# Editing an antibody Fv against a Streptomyces NERD domain-containing protein

The target is a NERD domain-containing protein from Streptomyces, or possibly one domain of it: MPAPGETLVRVTRSGGFAGETHTLVVQGDGSWSRLDAKAGPEGAGKLSEQGLAALRTALREADFARLPGIATGGPTIYDGFFYTFVHGGYEVAGEQESLPPALVRVVDALPPFTQD

The starting Fv, with its heavy and light chains each numbered sequentially: VH: DVQLQESGPSLVKPSQTLSLTCSVTGDKITDDFWSWIRKFPGNRLEYMGFVGESGGTDYNPSLKSRISITRDTSKNQYYLDLNSVTTEDTATYYCANLLLDYWGQGTLVTVSA VL: DIVLTQSPATLSVTPGNSVSLSCRASQSVEYDLHWYQQKSHESPRLLIKYASTLESGIPSRFSGSGSGTDFTLSINSVETEDFGMYFCQQSATFNPTFGGGTKLEIK

Folding the sequences together gives this model.
């Protein structure tokens, strides 16, 4: 597990109907930043203690070292999202419908990629 | 000062649905993760599942076909429904947060004809 | 599922003596191991979180150690209010599991 000031996970979501790119960077203490396609700040916050625990459990269950670098095999969605996850020195990418269940849990434990 | 309190029937007949309520004070149900745990006779503890901040749920695989955890944000309550109970579901049921540092008092539910 | 095996099942001790309780995991849980006390007719009470972090309000005679698969709860100079059940619990997965417990009783 990373130290409080170290990056726990970085997740970039791109595509969708609008073709937008957003990146969430979550630190070991649960503080997070949301960045636009040019790495400009869009928002920041902090996960609750329980939200951080859920994210850590999802990342552990995903076992990034044993995942393929590109998740495949799901149905193709014309205007779906593409995700890139960086955790523990590993990088895993894939289309929305190709993500294994554990990475879906990671996405579900993140703050929103966009401001509502 | 988070407090949780279980409520519901203490006796349920086999094949019926066991339904329990957890009332939460000192926190908003939407801001956190909320769990159900049970303790069988003989002191065995079993985690049943949770409902999270987004309203999403995750359930113990052994209960997945029978369990539903829901919430009512206007009442600040969350619920356990366990379908098709048998005498093996007799246990003390606890509500708790995800980290399991806040627990309700527990409520004994007996499943008997 | 990750199986947690606690030993001994029962531990008899004279107040004032120190004890250690063991919890072994069937696979690594890293530091995601927590210890609870449960007295008769009470809810579980968190003592130690993340293997070694003492929960606020818990007496300093309790301590935890270990990582991976082997964990120990230590009680230095057991007091009469310490008798009861002790459970370990892992949170490394979305299906947390508990050990079978150790009953601490007066010798």
């Amino acid at each position: 597990m990373p130290a409080p000031g170290e990056t726990l996970v970085r997740v970039t979501r791109s595509g969708g109907f609008a073709g937008e790119t957003h990146t969430l960077v979550v630190q070991g203490d649960g503080s997070w930043s949301r960045l636009d396609a040019k790495a400009g700040p869009e928002g920041a916050g902090k996960l609750s203690e329980q939200g951080l625990a859920a994210l850590r459990t999802a990342l552990r269950e995903a076992d990034f070292a044993r995942l393929p670098g590109i998740a495949t095999g799901g149905p193709t969605i014309y205007d779906g999202f593409f995700y890139t996850f960086v955790h523990g020195g590993y990088e895993v990418a894939g289309e929305q419908e190709s993500l294994p269940p554990a990475l879906v849990r990671v996405v579900d434990a993140l703050p929103p990629f966009t401001q509502d | 000062d988070v407090q949780l309190q279980e409520s519901g029937p203490s006796l349920v007949k086999p094949s019926q649905t066991l339904s329990l309520t957890c009332s939460v004070t000192g926190d908003k149900i939407t801001d956190d993760f909320w769990s159900w745990i049970r303790k069988f006779p003989g002191n065995r503890l079993e985690y049943m599942g949770f409902v999270g901040e987004s309203g999403g749920t995750d359930y113990n695989p052994s209960l997945k076909s029978r369990i539903s955890i829901t919430r009512d944000t206007s009442k600040n309550q969350y619920y356990l429904d366990l379908n098709s109970v048998t005498t093996e579901d007799t246990a003390t049921y606890y509500c708790a947060n995800l980290l399991l540092d806040y627990w309700g008092q527990g409520t004994l539910v007996t499943v008997s004809a | 599922d990750i199986v947690l095996t606690q030993s001994p099942a029962t531990l008899s001790v004279t107040p004032g003596n120190s004890v250690s309780l063991s919890c072994r995991a069937s696979q690594s849980v890293e530091y995601d191991l927590h210890w609870y006390q449960q007295k008769s007719h009470e809810s579980p009470r968190l003592l130690i979180k993340y293997a070694s972090t003492l929960e606020s309000g818990i007496p300093s005679r309790f301590s935890g150690s270990g990582s991976g698969t082997d964990f120990t709860l230590s009680i230095n100079s057991v007091e009469t209010e310490d008798f009861g059940m002790y459970f370990c619990q892992q949170s490394a997965t979305f299906n947390p599991t508990f050990g079978g417990g150790t009953k601490l009783e007066i010798k």

Every structure and binding outcome here comes from computation, not measurement.

## 1. Heavy E53I and light A92F

Heavy E53I with light A92F improves predicted target engagement over the starting design, the first reference. Light A92 only grazes target T57, R60 and E61, whereas the phenylalanine lies against R60. Heavy E53 gives up a hydrogen bond to target S48, and the isoleucine finds no lasting partner. An aromatic ring suits arginine's long, flat-tipped side chain and may explain the gain, though the edits are not tested separately. This mutant becomes the reference.

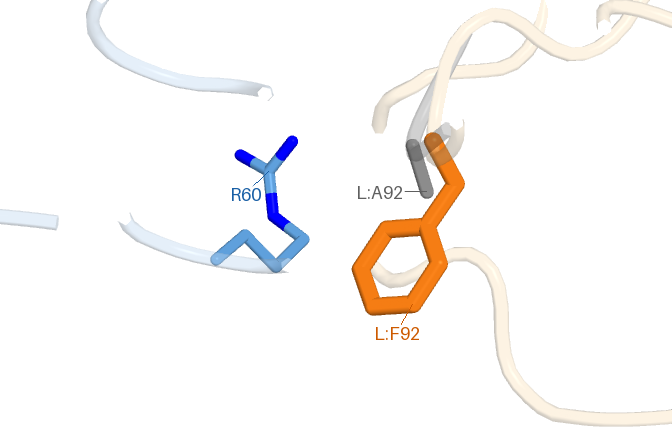
Light A92F beside target R60, with the old side chain in gray, the new in orange and the target in blue. Dashes in these pictures mark polar contacts in a single prediction; the discussion ignores those that don't recur across predictions.

## 2. Heavy D32Q and F33D

Should the binder carry heavy D32Q and F33D, its predicted affinity falls sharply. In the reference, heavy D32 hydrogen-bonds to target S48 and Q50, while heavy F33 rests on target Q50 and A54. The mutant cannot be placed reliably, so its contacts are unknown. Pressing a carboxylate against the helix in place of a ring is plausibly costly, but either edit could contribute. Neither is kept.

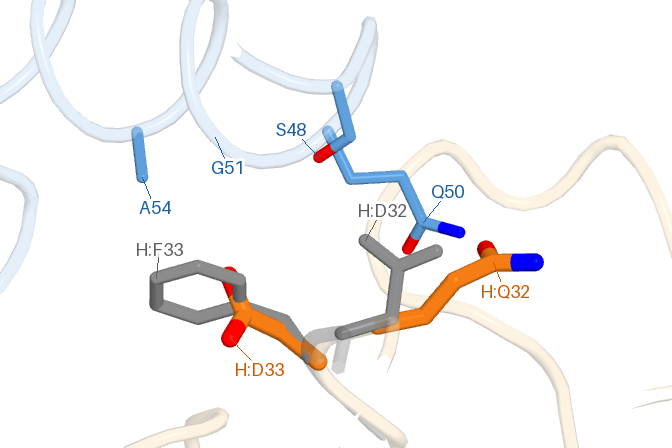
Heavy F33D and D32Q, laid onto the reference pose, with target S48, Q50, G51 and A54.

## 3. Light D32E and F94H

The mutant with light D32E and F94H is expected to bind more strongly than the reference. Light E32 preserves the salt bridge to target R60. Light H94 gives up the phenylalanine's packing against target A54, T57 and A58, but stays against E61 and R105 and adds a side-chain hydrogen bond to E61 alongside the backbone one. Elsewhere, light K49 loses a salt bridge to target E49. A polar ring may suit this charged patch better, although the longer acid could also help. Both edits enter the reference.

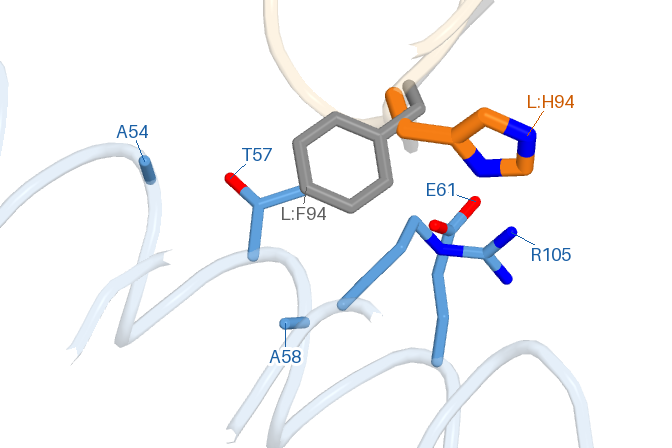
Light F94H with target A54, T57, A58, E61 and R105.

## 4. Light E30D

Light E30D leaves computed engagement comparable to the reference. Although light E30 pairs with target R60 in the starting design, it has no stable contact in the reference, and the aspartate makes none either. Shortening an unengaged side chain seems to matter little. The reference stands.

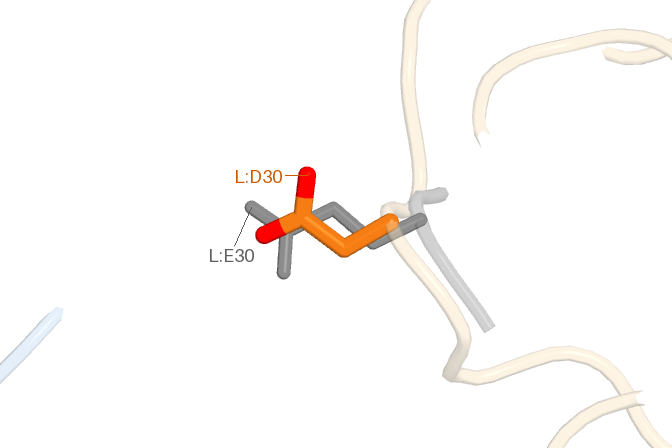
Light E30D, with no target residue near enough to draw.

## 5. Light K49H and T93H

With light K49H and T93H, predicted affinity holds about steady. Neither residue at light framework position 49 engages the target consistently. Light T93 skims target T57 and E61, and the histidine merely brushes these and R60. The salt bridge from heavy D58 to target R105 disappears without evident net cost. The edits are not carried forward.

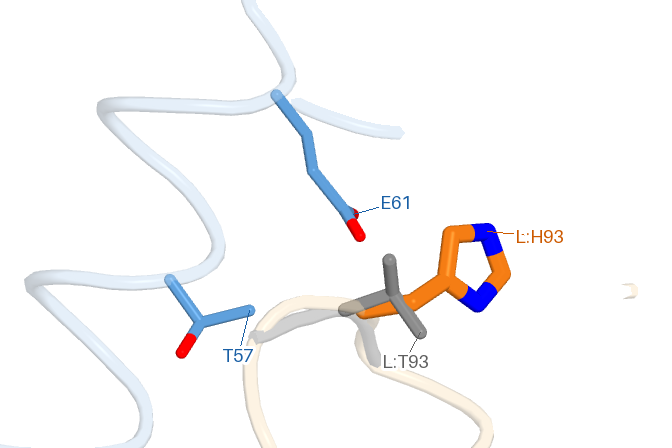
Light T93H near target T57 and E61.

## 6. Heavy D32R and L99A

The mutant with heavy D32R and L99A is predicted to bind far more weakly than the reference. Heavy D32 normally hydrogen-bonds to target S48 and touches Q50, while heavy L99 lies across target E49 and Q50. No dependable model of the new complex emerges. Alanine probably removes useful packing, and arginine may fit poorly where a short acid sits. Both are set aside.

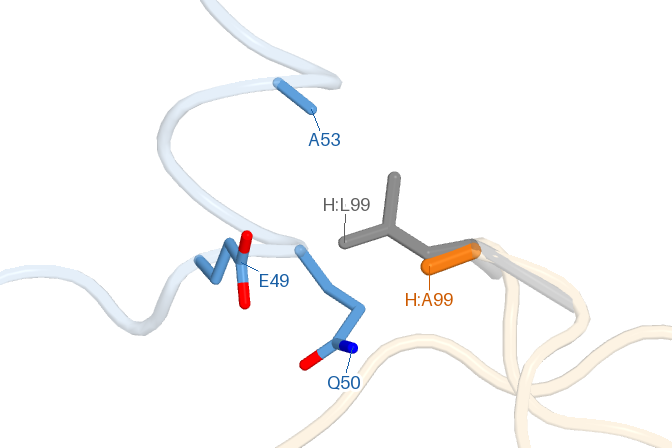
Heavy L99A, superimposed on the reference pose, with target E49, Q50 and A53.

## 7. Light F92A and H94F

Light F92A with H94F, restoring both starting residues, greatly reduces modelled engagement. Light A92 keeps the backbone hydrogen bond to target R60 but loses the ring's packing. Light F94 regains target A54, T57 and A58, yet cannot make histidine's side-chain hydrogen bond to E61. The recovered packing apparently fails to offset the losses at R60 and E61, though each edit's share is unknown. The reference is unchanged.

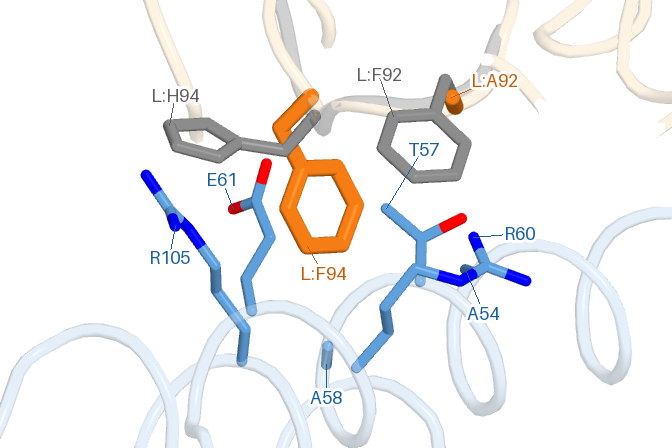
Light H94F and F92A with target A54, T57, A58, R60, E61 and R105.

## 8. Heavy D32R and light F92A

If the binder takes on heavy D32R and light F92A, its computed affinity drops steeply. The edits remove the aspartate that bonds to target S48 and the ring that covers target R60. With no trustworthy pose for the mutant, damage to both patches is only an inference. Neither edit is retained.

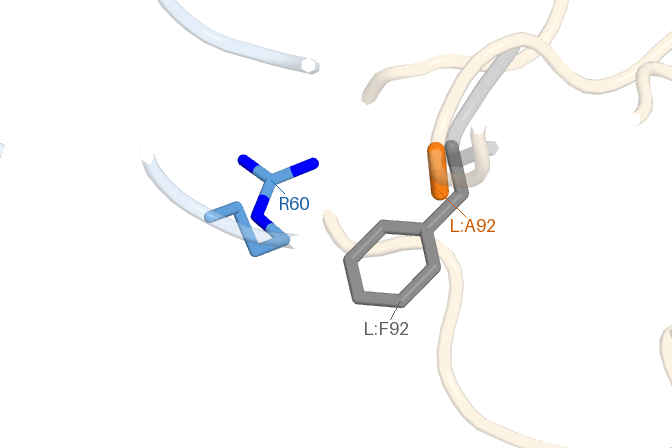
Light F92A beside target R60.

## 9. Heavy F33M

The heavy F33M mutant is expected to bind more weakly than the reference. The phenylalanine spans target Q50, G51, A54 and A109, whereas methionine holds only the alanines. Here the loss belongs to a single edit. Glycine and alanine leave a shallow helical surface, which a broad ring probably covers better than a flexible chain does. Heavy F33 stays.

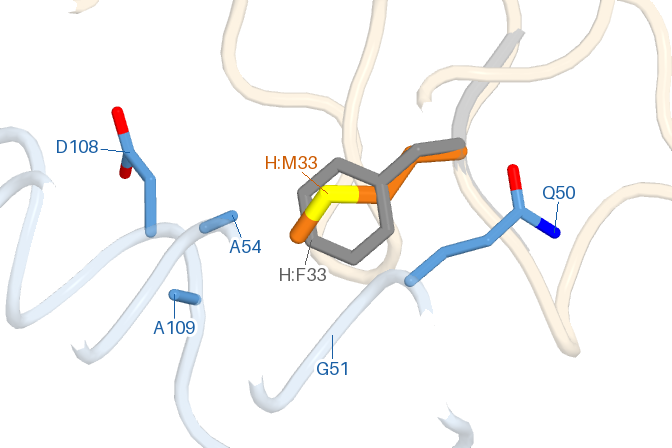
Heavy F33M with target Q50, G51, A54, D108 and A109.

## 10. Heavy F33N and light H94K

Heavy F33N with light H94K cuts predicted engagement severely, and the mutant's placement is uncertain. Asparagine is probably too small and polar to replace the ring over target G51, A54 and A109. Lysine might pair with target E61, but would bring positive charge near R105, histidine's other partner. Both edits are dropped.

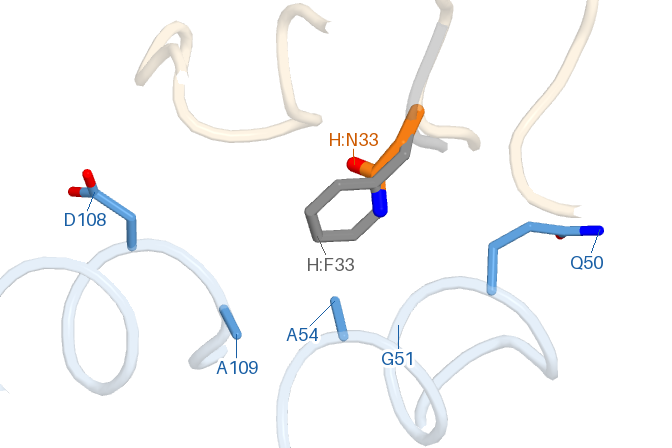
Heavy F33N, overlaid on the reference pose, with target Q50, G51, A54, D108 and A109.

## 11. Heavy S54D and L98R

Should the binder carry heavy S54D and L98R, its modelled affinity falls far below the reference. Heavy S54 lies at the edge of contact with target D108, and heavy L98 sits against target Q50 and A54. No reliable pose shows the replacements, but repulsion between aspartates and a crowded, partly buried arginine are both plausible. The reference stands.

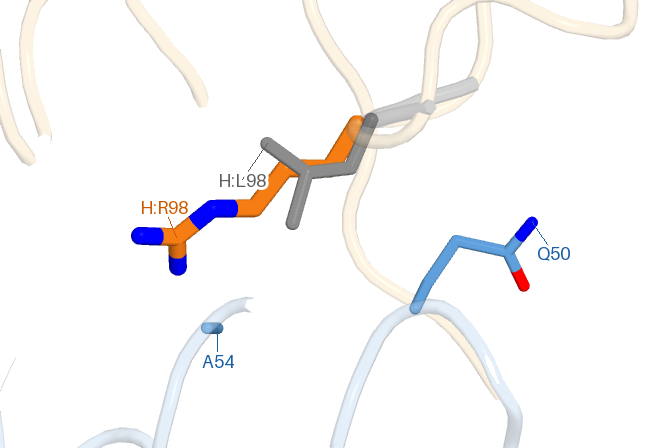
Heavy L98R, laid onto the reference pose, with target Q50 and A54.

## 12. Heavy D31N and L99A

The mutant with heavy D31N and L99A is predicted to bind much more weakly. Heavy D31 scarcely reaches target S48, whereas heavy L99 presses on target E49 and Q50. The new contacts cannot be assigned. Both mutants containing L99A fare badly, which casts suspicion on that edit without isolating it. Neither edit is kept.

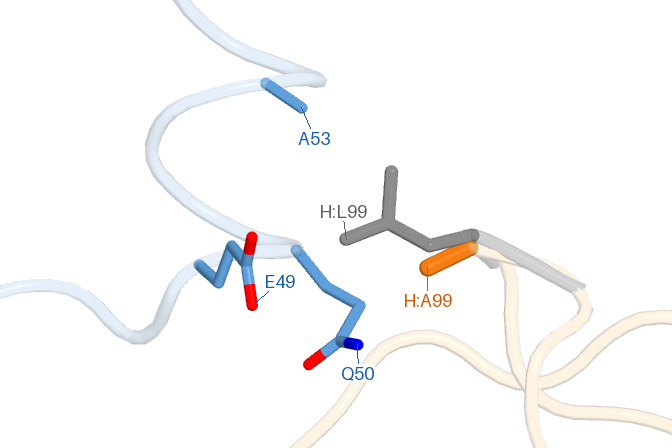
Heavy L99A, placed on the reference pose, with target E49, Q50 and A53.

## 13. Heavy F33L and S54F

Heavy F33L with S54F strongly reduces computed engagement and yields no convincing bound arrangement. Leucine may cover target Q50, G51, A54 and A109 less fully than the ring, while a bulky nonpolar group may be ill suited to serine's place beside target D108. The pair is discarded.

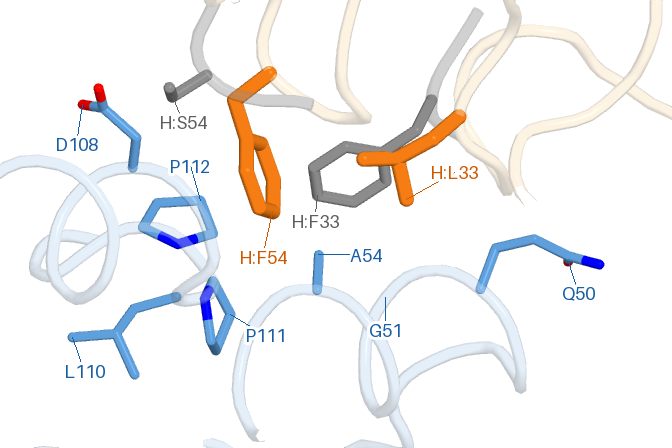
Heavy F33L and S54F with target Q50, G51, A54, D108, L110, P111 and P112.

## 14. Heavy F33W and light F92T

With heavy F33W and light F92T, predicted affinity falls. Tryptophan keeps target Q50, G51, A54 and A109, and threonine keeps both the packing and the backbone bond with target R60. However, heavy D32 loses its hold on target S48 and Q50, while salt bridges form from light E30 to target R60 and from light K49 to target E49. The larger ring may displace its neighbour, or threonine may cover R60 less well. The reference remains.

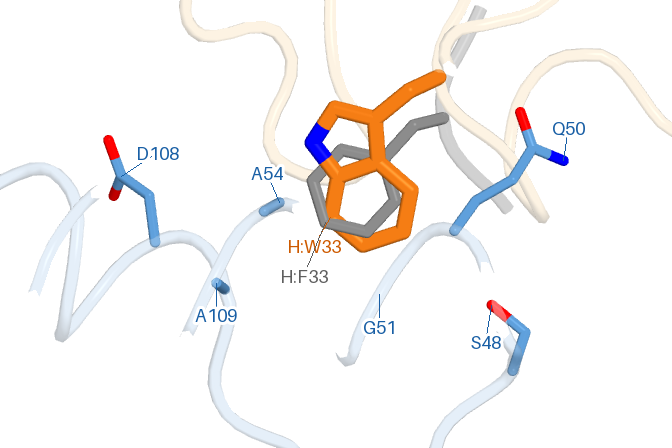
Heavy F33W with target S48, Q50, G51, A54, D108 and A109.

## 15. Light P96K

The light P96K mutant is expected to bind more strongly than the reference. Neither proline nor lysine makes a persistent target contact, and light H94 even loses its side-chain hydrogen bond to target E61. The contacts do not explain the gain, though replacing proline might let the loop settle differently. The edit is adopted.

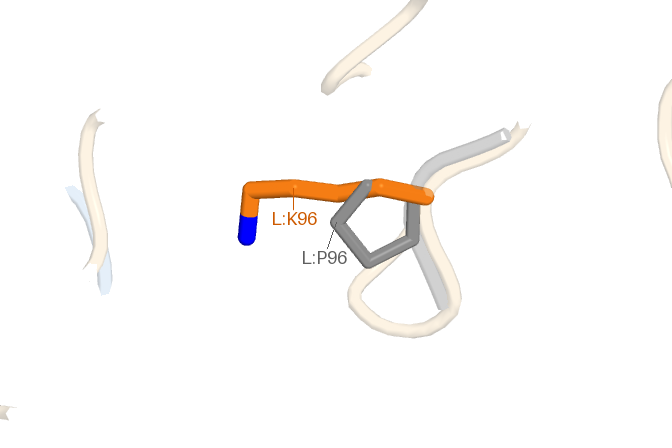
Light P96K, with no target residue close enough to show.

## The resulting design

The best design carries heavy E53I and light D32E, A92F, F94H and P96K: VH: DVQLQESGPSLVKPSQTLSLTCSVTGDKITDDFWSWIRKFPGNRLEYMGFVGISGGTDYNPSLKSRISITRDTSKNQYYLDLNSVTTEDTATYYCANLLLDYWGQGTLVTVSA VL: DIVLTQSPATLSVTPGNSVSLSCRASQSVEYELHWYQQKSHESPRLLIKYASTLESGIPSRFSGSGSGTDFTLSINSVETEDFGMYFCQQSFTHNKTFGGGTKLEIK

Its predicted binding is far better than that of the starting design, and its interface is modelled with moderate confidence.

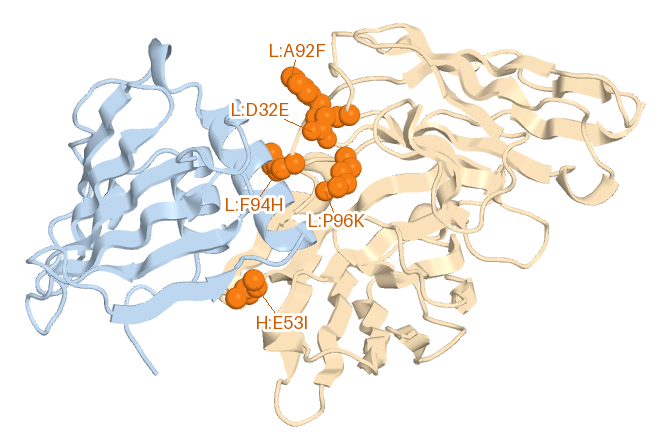
The whole final complex, with the target pale blue, the binder pale orange and side chains that differ from the start as orange spheres.

## What this target wants

On the heavy chain, the predictions favor close packing around target Q50 and A54. This means phenylalanine at 33, leucines at 98 and 99, and short hydrogen-bonding side chains at 32 and 97, although heavy N97 is never varied. Heavy S54 bonds to target D108, and heavy D58 adds a possibly dispensable salt bridge to target R105.

On the light chain, they favor an acid at 32 and an aromatic ring at 92 for target R60, with histidine at 94 against target E61 and R105. Lysine is preferred to proline at light 96, apparently through an indirect effect.

They disfavor replacing heavy F33, even with nonpolar methionine. Judging from paired edits, they also argue against arginine at heavy 32 or 98, an acid or bulky ring at heavy 54, and trimming heavy L99 or light F92 to alanine.